A methionine on one strand of the target, the copper chaperone PCu(A)C from Sphingomonas, anchored a hydrophobic patch bordered by charged residues and loops. An 89-residue minibinder was mutated against this site, and each candidate was compared with the baseline, the best design so far. All structures were modeled, and every binding effect is a prediction drawn from them.

Target sequence: MIRQLLLPALLVLAACGQQGSPDIELHNAWARPTVGQAPAAVYVTIDNKSGSDDRLTGAFSDHAAMAMVHQNEFIDGVSKMRMAGEINIPAGETIEMTPGGTHVMLEGLRAPLKPGDRFDLVLRFKESGDKTVKVTVMKPEGQ

Starting binder: QPIASLTIYADGKTFDVDIYYSEEVDGYVAYAYFRDDDDDEPYEYLYAALADDSDDDYLAFEVYYREYDDGEYEWGMLEFQLPRSALQQ

Co-folded model of the target and the binder:
């Protein structure tokens, strides 16, 4: 009558499979240079390597008065930018922000962004909390 | 002083666009404004940084603008391309 003692060991093995999974990783954060008082669009790649869906709920940067996630709708030759609500980040998916799509808008920059500048952006996730990424301002090609 | 100027019709608007070379950002920048200064609409004159240089023949520009709509300012972005030959003087 010894078979009943083996069942608890199987439960311990099942618990080890879910521990310590990374939630959100941020990569490849970039922006273009700005002039005058123009806002900046920041693009970032979001990897949800957790086992659960998450949501992007906000953004912050000490480099701007305001940071907000915007989504574009292309209408009649222009992109209309609307403040996004919460953005779903499905489990196991990669979301790449690109020009013409979702981006982080920075308004009221402390100074215009110059090529080669680097600064911190904080993205706020509902489940994973705040994540910081370094934004690089990309140098334009041309004369 | 602009190195190129063009007119774009989009979103029921007429945009007059001037292109400059900016030493500050080391690249080409575009400024857009509404033609004829229809002052009954509370639009702001906006500036944008350089185009994406992903094509050998063209520069793609993104120009941010604000418009006053229903008691709020809303952002838009005018996108267009110029052939690189249009910027040769």
């Amino acid at each position: 009558m010894i078979r009943q003692l083996l069942l608890p060991a199987l439960l311990v093995l099942a618990a080890c499979g879910q521990q310590g999974s990374p939630d959100i990783e941020l990569h490849n954060a970039w922006a273009r240079p700005t002039v005058g008082q123009a806002p900046a669009a920041v693009y970032v790649t979001i990897d949800n390597k957790s086992g659960s869906d998450d949501r992007l709920t906000g953004a912050f940067s000490d480099h701007a008065a305001m940071a907000m996630v915007h989504q574009n709708e292309f209408i009649d030759g222009v992109s209309k930018m609307r403040m996004a609500g919460e953005i779903n980040i499905p489990a196991g998916e990669t979301i790449e922000m690109t020009p013409g799509g979702t981006h982080v808008m920075l308004e009221g920059l402390r100074a215009p962004l110059k090529p080669g500048d680097r600064f911190d952006l904080v993205l706020r996730f509902k489940e994973s909390g705040d994540k910081t990424v370094k934004v690089t301002v990309m140098k334009p090609e041309g004369q | 002083q602009p190195i190129a100027s063009l007119t774009i019709y989009a979103d029921g608007k007429t945009f007059d666009v001037d292109i400059y070379y900016s030493e500050e950002v080391d690249g080409y920048v575009a400024y857009a404004y509404f033609r004829d200064d229809d002052d009954d609409e509370p639009y702001e004159y906006l500036y944008a940084a350089l185009a994406d240089d992903s094509d050998d023949d063209y520069l793609a520009f993104e120009v941010y603008y604000r418009e006053y709509d229903d008691g709020e300012y809303e952002w838009g972005m005018l996108e267009f391309q110029l052939p690189r030959s249009a910027l040769q003087q």

That methionine, target Met81, initially lay against binder Tyr64, Trp75 and Met77. Binder Trp75 and Met77 also formed backbone hydrogen bonds with target Met81 and Ser79, respectively. Nearby, binder Asp11 and Glu67 made salt bridges to target Lys80.

## Candidate 1

With serine 22 to asparagine and glutamate 62 to leucine, predicted affinity was retained. Strand position 22 made no steady contact either way. Leu62 gave up a salt bridge to target Arg32 and only grazed target Tyr43, while binder Trp75 lost its hydrogen bond to target Glu107. Neither bond seemed essential.

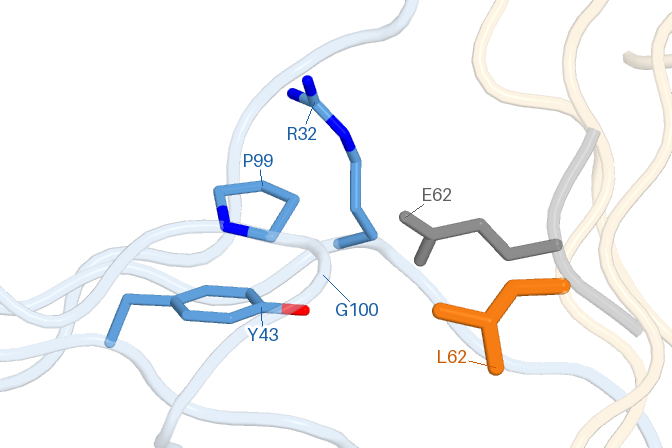
Glutamate 62 to leucine near target Arg32 and Tyr43, with the old side chain gray, the new one orange and target residues blue. Only one of the repeated predictions is pictured each time, with dashes for its possible hydrogen bonds; some don't hold up in repeat predictions, and the text doesn't count them.

## Candidate 2

The computed outcome for alanine 10 to leucine and alanine 48 to arginine was a large loss. Ala10, on the first strand, had rested on target Gly77, and loop residue Ala48 had brushed target Val35. No reliable pose emerged, so crowding by either larger side chain remained conjecture.

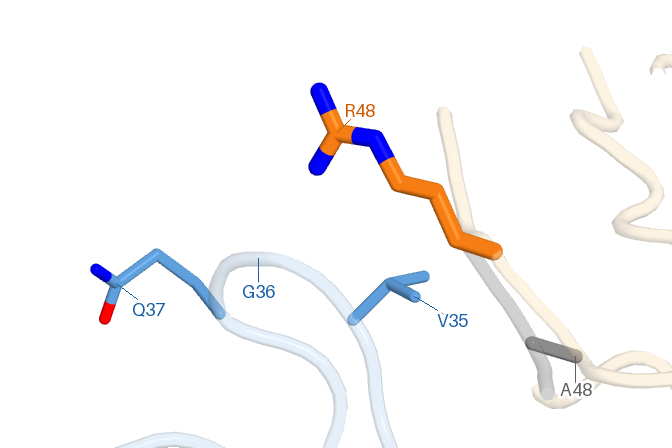
Alanine 48 to arginine beside target Val35, Gly36 and Gln37.

## Candidate 3

Glutamate 24 to methionine, alanine 49 to glutamine and glutamate 67 to leucine probably cost much affinity, according to the prediction. The glutamates had paired with target Lys114 and Lys80, respectively, bridges that neutral side chains cannot form. Loop residue Ala49 had no steady partner. The pose was uncertain and the effects inseparable.

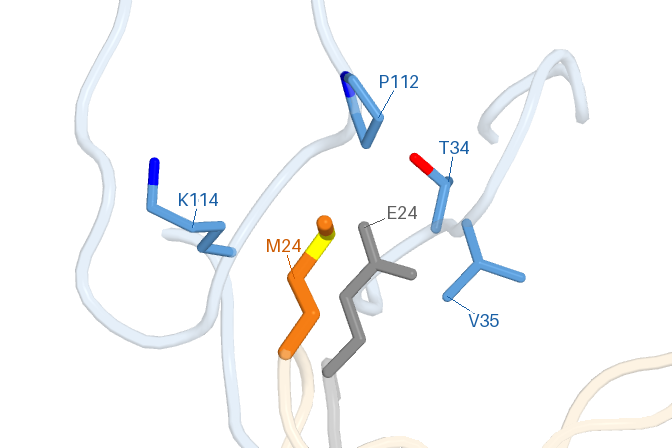
Glutamate 24 to methionine near target Val35 and Lys114.

## Candidate 4

With valine 25 to leucine and tyrosine 28 to phenylalanine in place, the modeled binder appeared to match the baseline. In its loop, Leu25 kept valine's contact with target Val35 but not with target Pro33. Position 28 stayed clear of the interface.

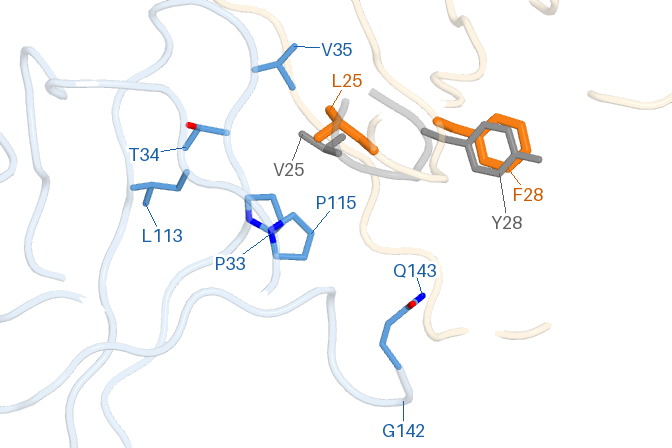
Valine 25 to leucine and tyrosine 28 to phenylalanine near target Pro33 and Val35.

## Candidate 5

For leucine 50 to glycine and alanine 60 to threonine, predicted binding worsened. Loop residue Leu50 had leaned on target Pro140, whereas Ala60 had no steady contact. Glycine removes packing surface and loosens loops, a plausible cause, though no dependable pose confirmed it.

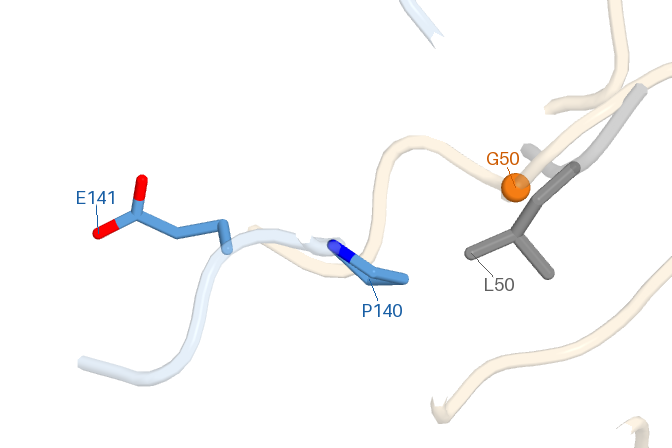
Leucine 50 to glycine beside target Pro140 and Glu141.

## Candidate 6

Were the binder to take on alanine 10 to valine, no change in binding would be expected. Valine extended alanine's contact with target Gly77 to the flanking Asp76 and Val78. This target turn apparently accommodated a small branched side chain without rewarding it.

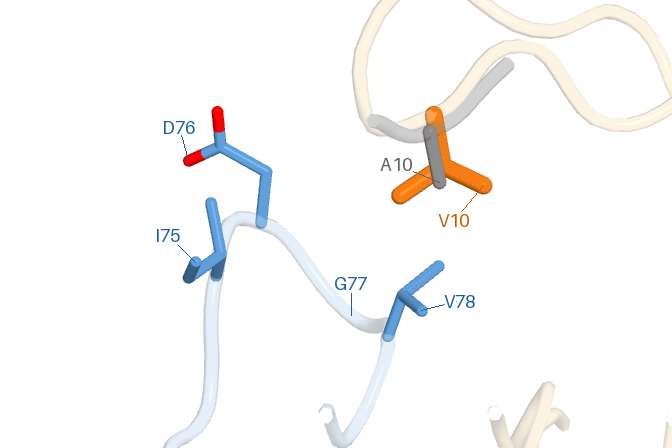
Alanine 10 to valine against target Asp76, Gly77 and Val78.

## Candidate 7

After tyrosine 31 to valine, computed affinity held at the baseline level. The strand tyrosine had only skimmed target Val35, and valine made no steady contact, suggesting that the ring contributed little.

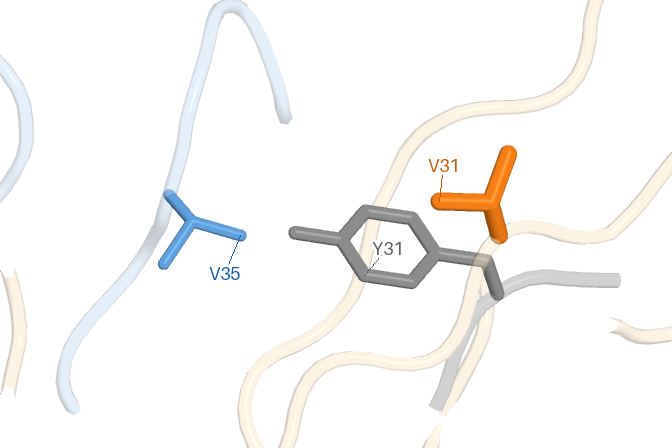
Tyrosine 31 to valine near target Val35.

## Candidate 8

The predicted outcome for alanine 10 to tyrosine and tyrosine 64 to isoleucine was a loss. Strand residue Tyr64 had covered target Pro39, Met81 and Met105, surfaces well suited to an aromatic ring. Removing that ring or adding one beside target Gly77 could have been responsible; the pose was too uncertain to tell.

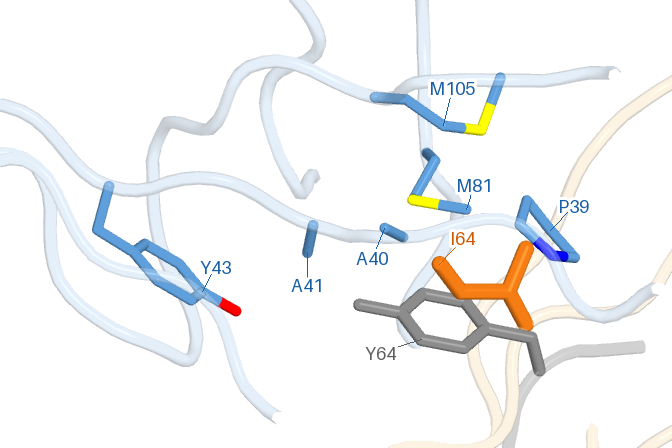
Tyrosine 64 to isoleucine near target Pro39, Met81 and Met105.

## Candidate 9

Aspartate 53 to glutamate was read from the model as a probable gain in affinity. Strand residue Asp53 had sat near the like-charged target Glu141, while the longer glutamate lightly touched target Pro140 instead. Binder Val25 lost its packing against target Val35. Extra reach may have let the charge settle more comfortably, although the contacts offered only weak support. This became the baseline.

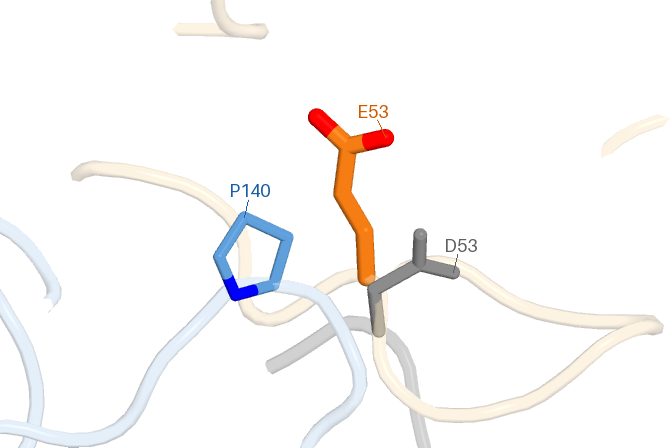
Aspartate 53 to glutamate near target Pro140, with the old binder superimposed on the new pose.

## Candidate 10

With valine 29 to alanine and tyrosine 33 to serine, the binder was predicted to fall far below the baseline. Ala29 lost valine's packing against target Val35, and position 33 had no steady contact in either form. Shrinking these strand residues may also have weakened the binder's fold.

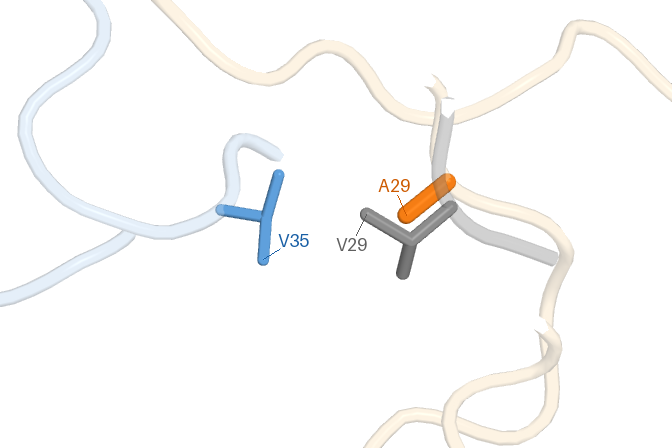
Valine 29 to alanine near target Val35.

## Candidate 11

For aspartate 11 to tyrosine, alanine 49 to valine and serine 54 to lysine, modeled binding worsened sharply. Tyrosine could not replace the salt bridge from loop residue Asp11 to target Lys80. Ala49 had lightly touched target Val35, and Ser54 target Pro140 and Glu141. No trustworthy pose was available to distinguish the causes.

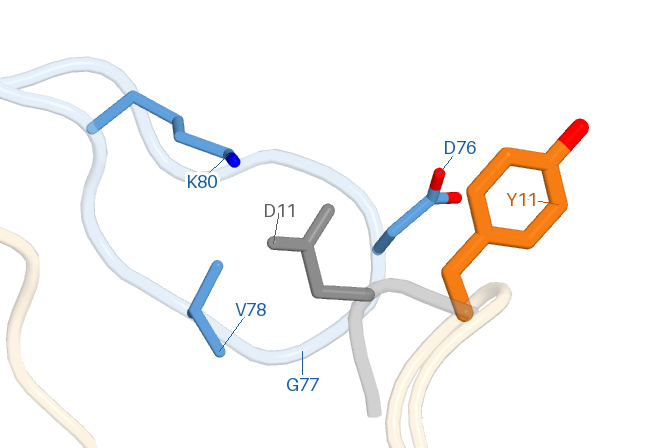
Aspartate 11 to tyrosine near target Asp76, Val78 and Lys80, with the variant superimposed on the earlier pose.

## Candidate 12

Adopting alanine 49 to leucine would be expected to cause a large loss of binding. Where alanine had brushed target Val35, leucine grazed target Pro33, Thr34 and Pro39. Binder Ala10 and Leu50 lost their packing on target Gly77 and Val35, respectively, although binder Val25 regained target Val35 and binder Asp26 bridged to target Lys139. Bulk here probably shifted the binder, consistent with the earlier glutamine and valine candidates.

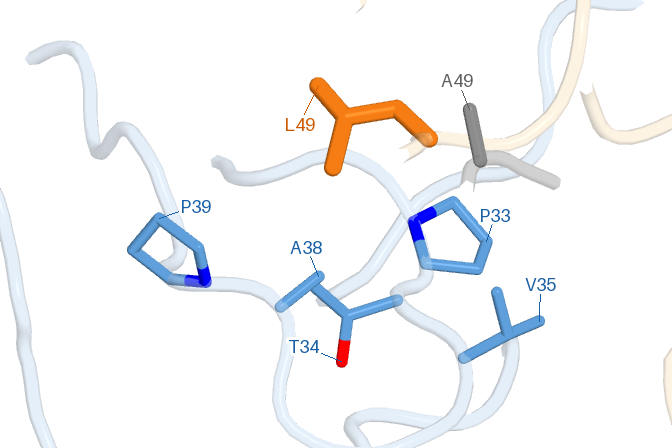
Alanine 49 to leucine near target Pro33, Thr34, Val35 and Pro39.

## Candidate 13

With aspartate 11 to tyrosine, arginine 66 to lysine and glutamate 67 to asparagine, predicted affinity diminished. Tyr11 lay against target Gly77 and Val78 but lost the backbone hydrogen bond to target Asp76, and binder Ala10 left target Gly77. Positions 11 and 67 both surrendered salt bridges to target Lys80. Lys66 bridged to target Glu107, which arginine had only grazed, but this apparently did not compensate.

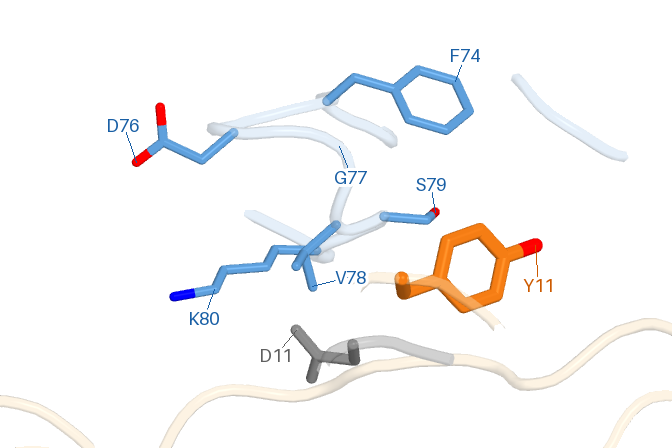
Aspartate 11 to tyrosine beside target Asp76, Gly77, Val78 and Lys80.

## Candidate 14

The computed outcome for alanine 48 to proline, serine 54 to aspartate and glutamate 74 to phenylalanine was a gain. Pro48 firmed a marginal contact with target Val35 and may have stiffened its loop. Asp54 pressed against target Glu141, which serine had only brushed. Binder Phe74 lay along target Lys80 and Arg82, whose long side chains suit a ring, where glutamate had no steady contact in the baseline. The mutations were carried forward together, their individual contributions unresolved.

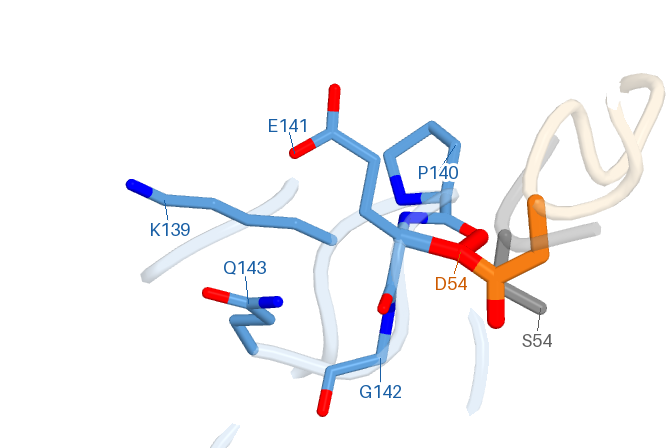
Serine 54 to aspartate near target Pro140, Glu141 and Gln143.

## Candidate 15

Aspartate 11 to asparagine, aspartate 52 to glutamate and phenylalanine 74 to tyrosine probably lowered affinity, judging by the model. Asn11 kept the backbone bond to target Asp76 but lost the bridge to target Lys80. Glu52 preserved pairing with target Arg32, and Tyr74 added a hydrogen bond to target Arg82. Elsewhere, binder Asp69 bridged to target Lys80, binder Asp54 replaced Glu62 at target Arg32, and binder Leu50 left target Val35. Losing Asp11 was a plausible but unisolated cause.

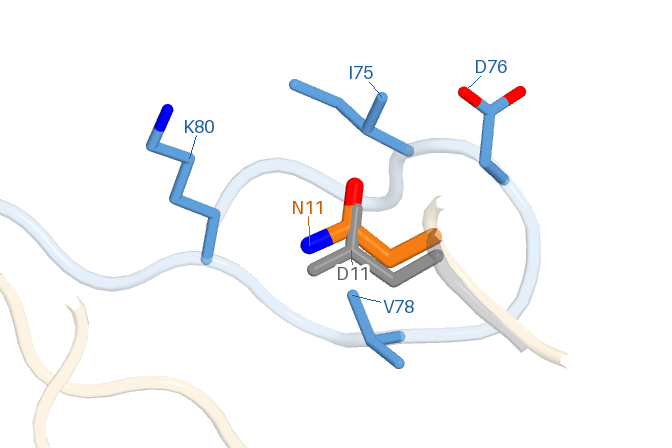
Aspartate 11 to asparagine near target Asp76, Val78 and Lys80.

## Candidate 16

With aspartate 52 to threonine and glutamate 79 to proline in place, the binder was predicted to outbind the baseline. Thr52 still lay against target Arg32 but traded that salt bridge for a backbone hydrogen bond to target Glu141, which binder Asp54 also gained. Binder Glu53 now packed against that glutamate despite their like charges. Pro79 met the ring of target Phe74, where glutamate had no steady contact. Backbone pairing and nonpolar packing may both have helped, and both mutations were kept.

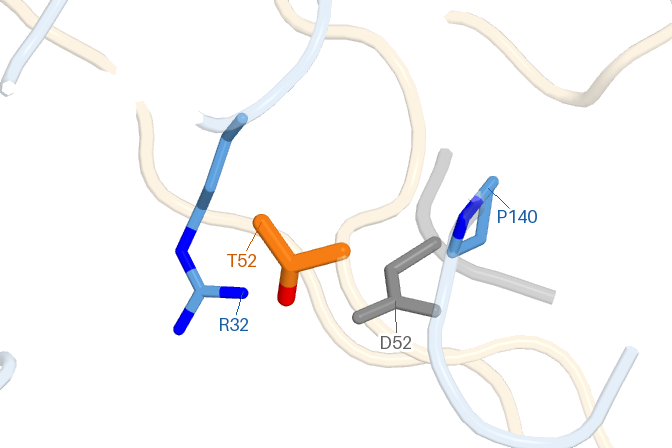
Aspartate 52 to threonine near target Arg32 and Pro140.

## Final design and target preferences

Candidate 16 was the best overall, with a confidently modeled interface and predicted binding far above the start. It carried Pro48, Thr52, Glu53, Asp54, Phe74 and Pro79.

Final binder: QPIASLTIYADGKTFDVDIYYSEEVDGYVAYAYFRDDDDDEPYEYLYPALATEDDDDYLAFEVYYREYDDGEYFWGMLPFQLPRSALQQ

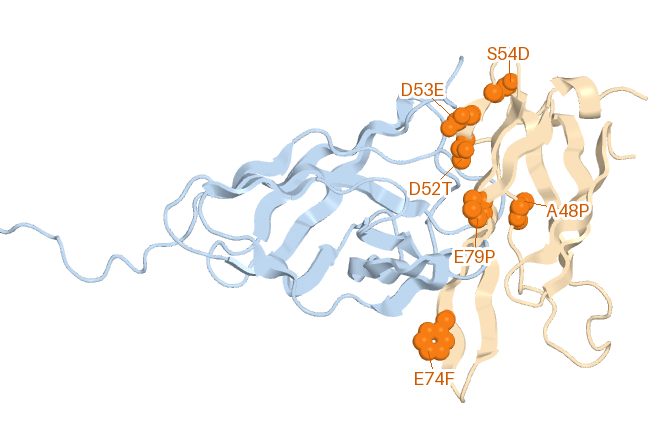
The final complex, with the target pale blue, the binder pale orange and side chains differing from the start as orange spheres.

The predictions favored keeping aromatic binder Tyr64 and Trp75 over target Pro39, Met81 and Met105, with binder Trp75 and Met77 pairing backbones with the target strand, although neither of the latter was varied. They also favored acids at binder positions 11 and 67 facing target Lys80, since every candidate lacking either declined, always alongside other mutations.

Around target Pro33 and Val35, the preferred binder residues were nonpolar: Val25, Val29, Pro48 and Leu50. Binder Thr52, Glu53 and Asp54 suited the target segment around Glu141, apparently through backbone bonds and packing rather than opposite charges, and binder Pro79 suited target Phe74. The predictions argued most directly against bulk at binder position 49, and more tentatively against side chains larger than valine at position 10 or against shrinking the hydrophobic residues at positions 29, 50 and 64.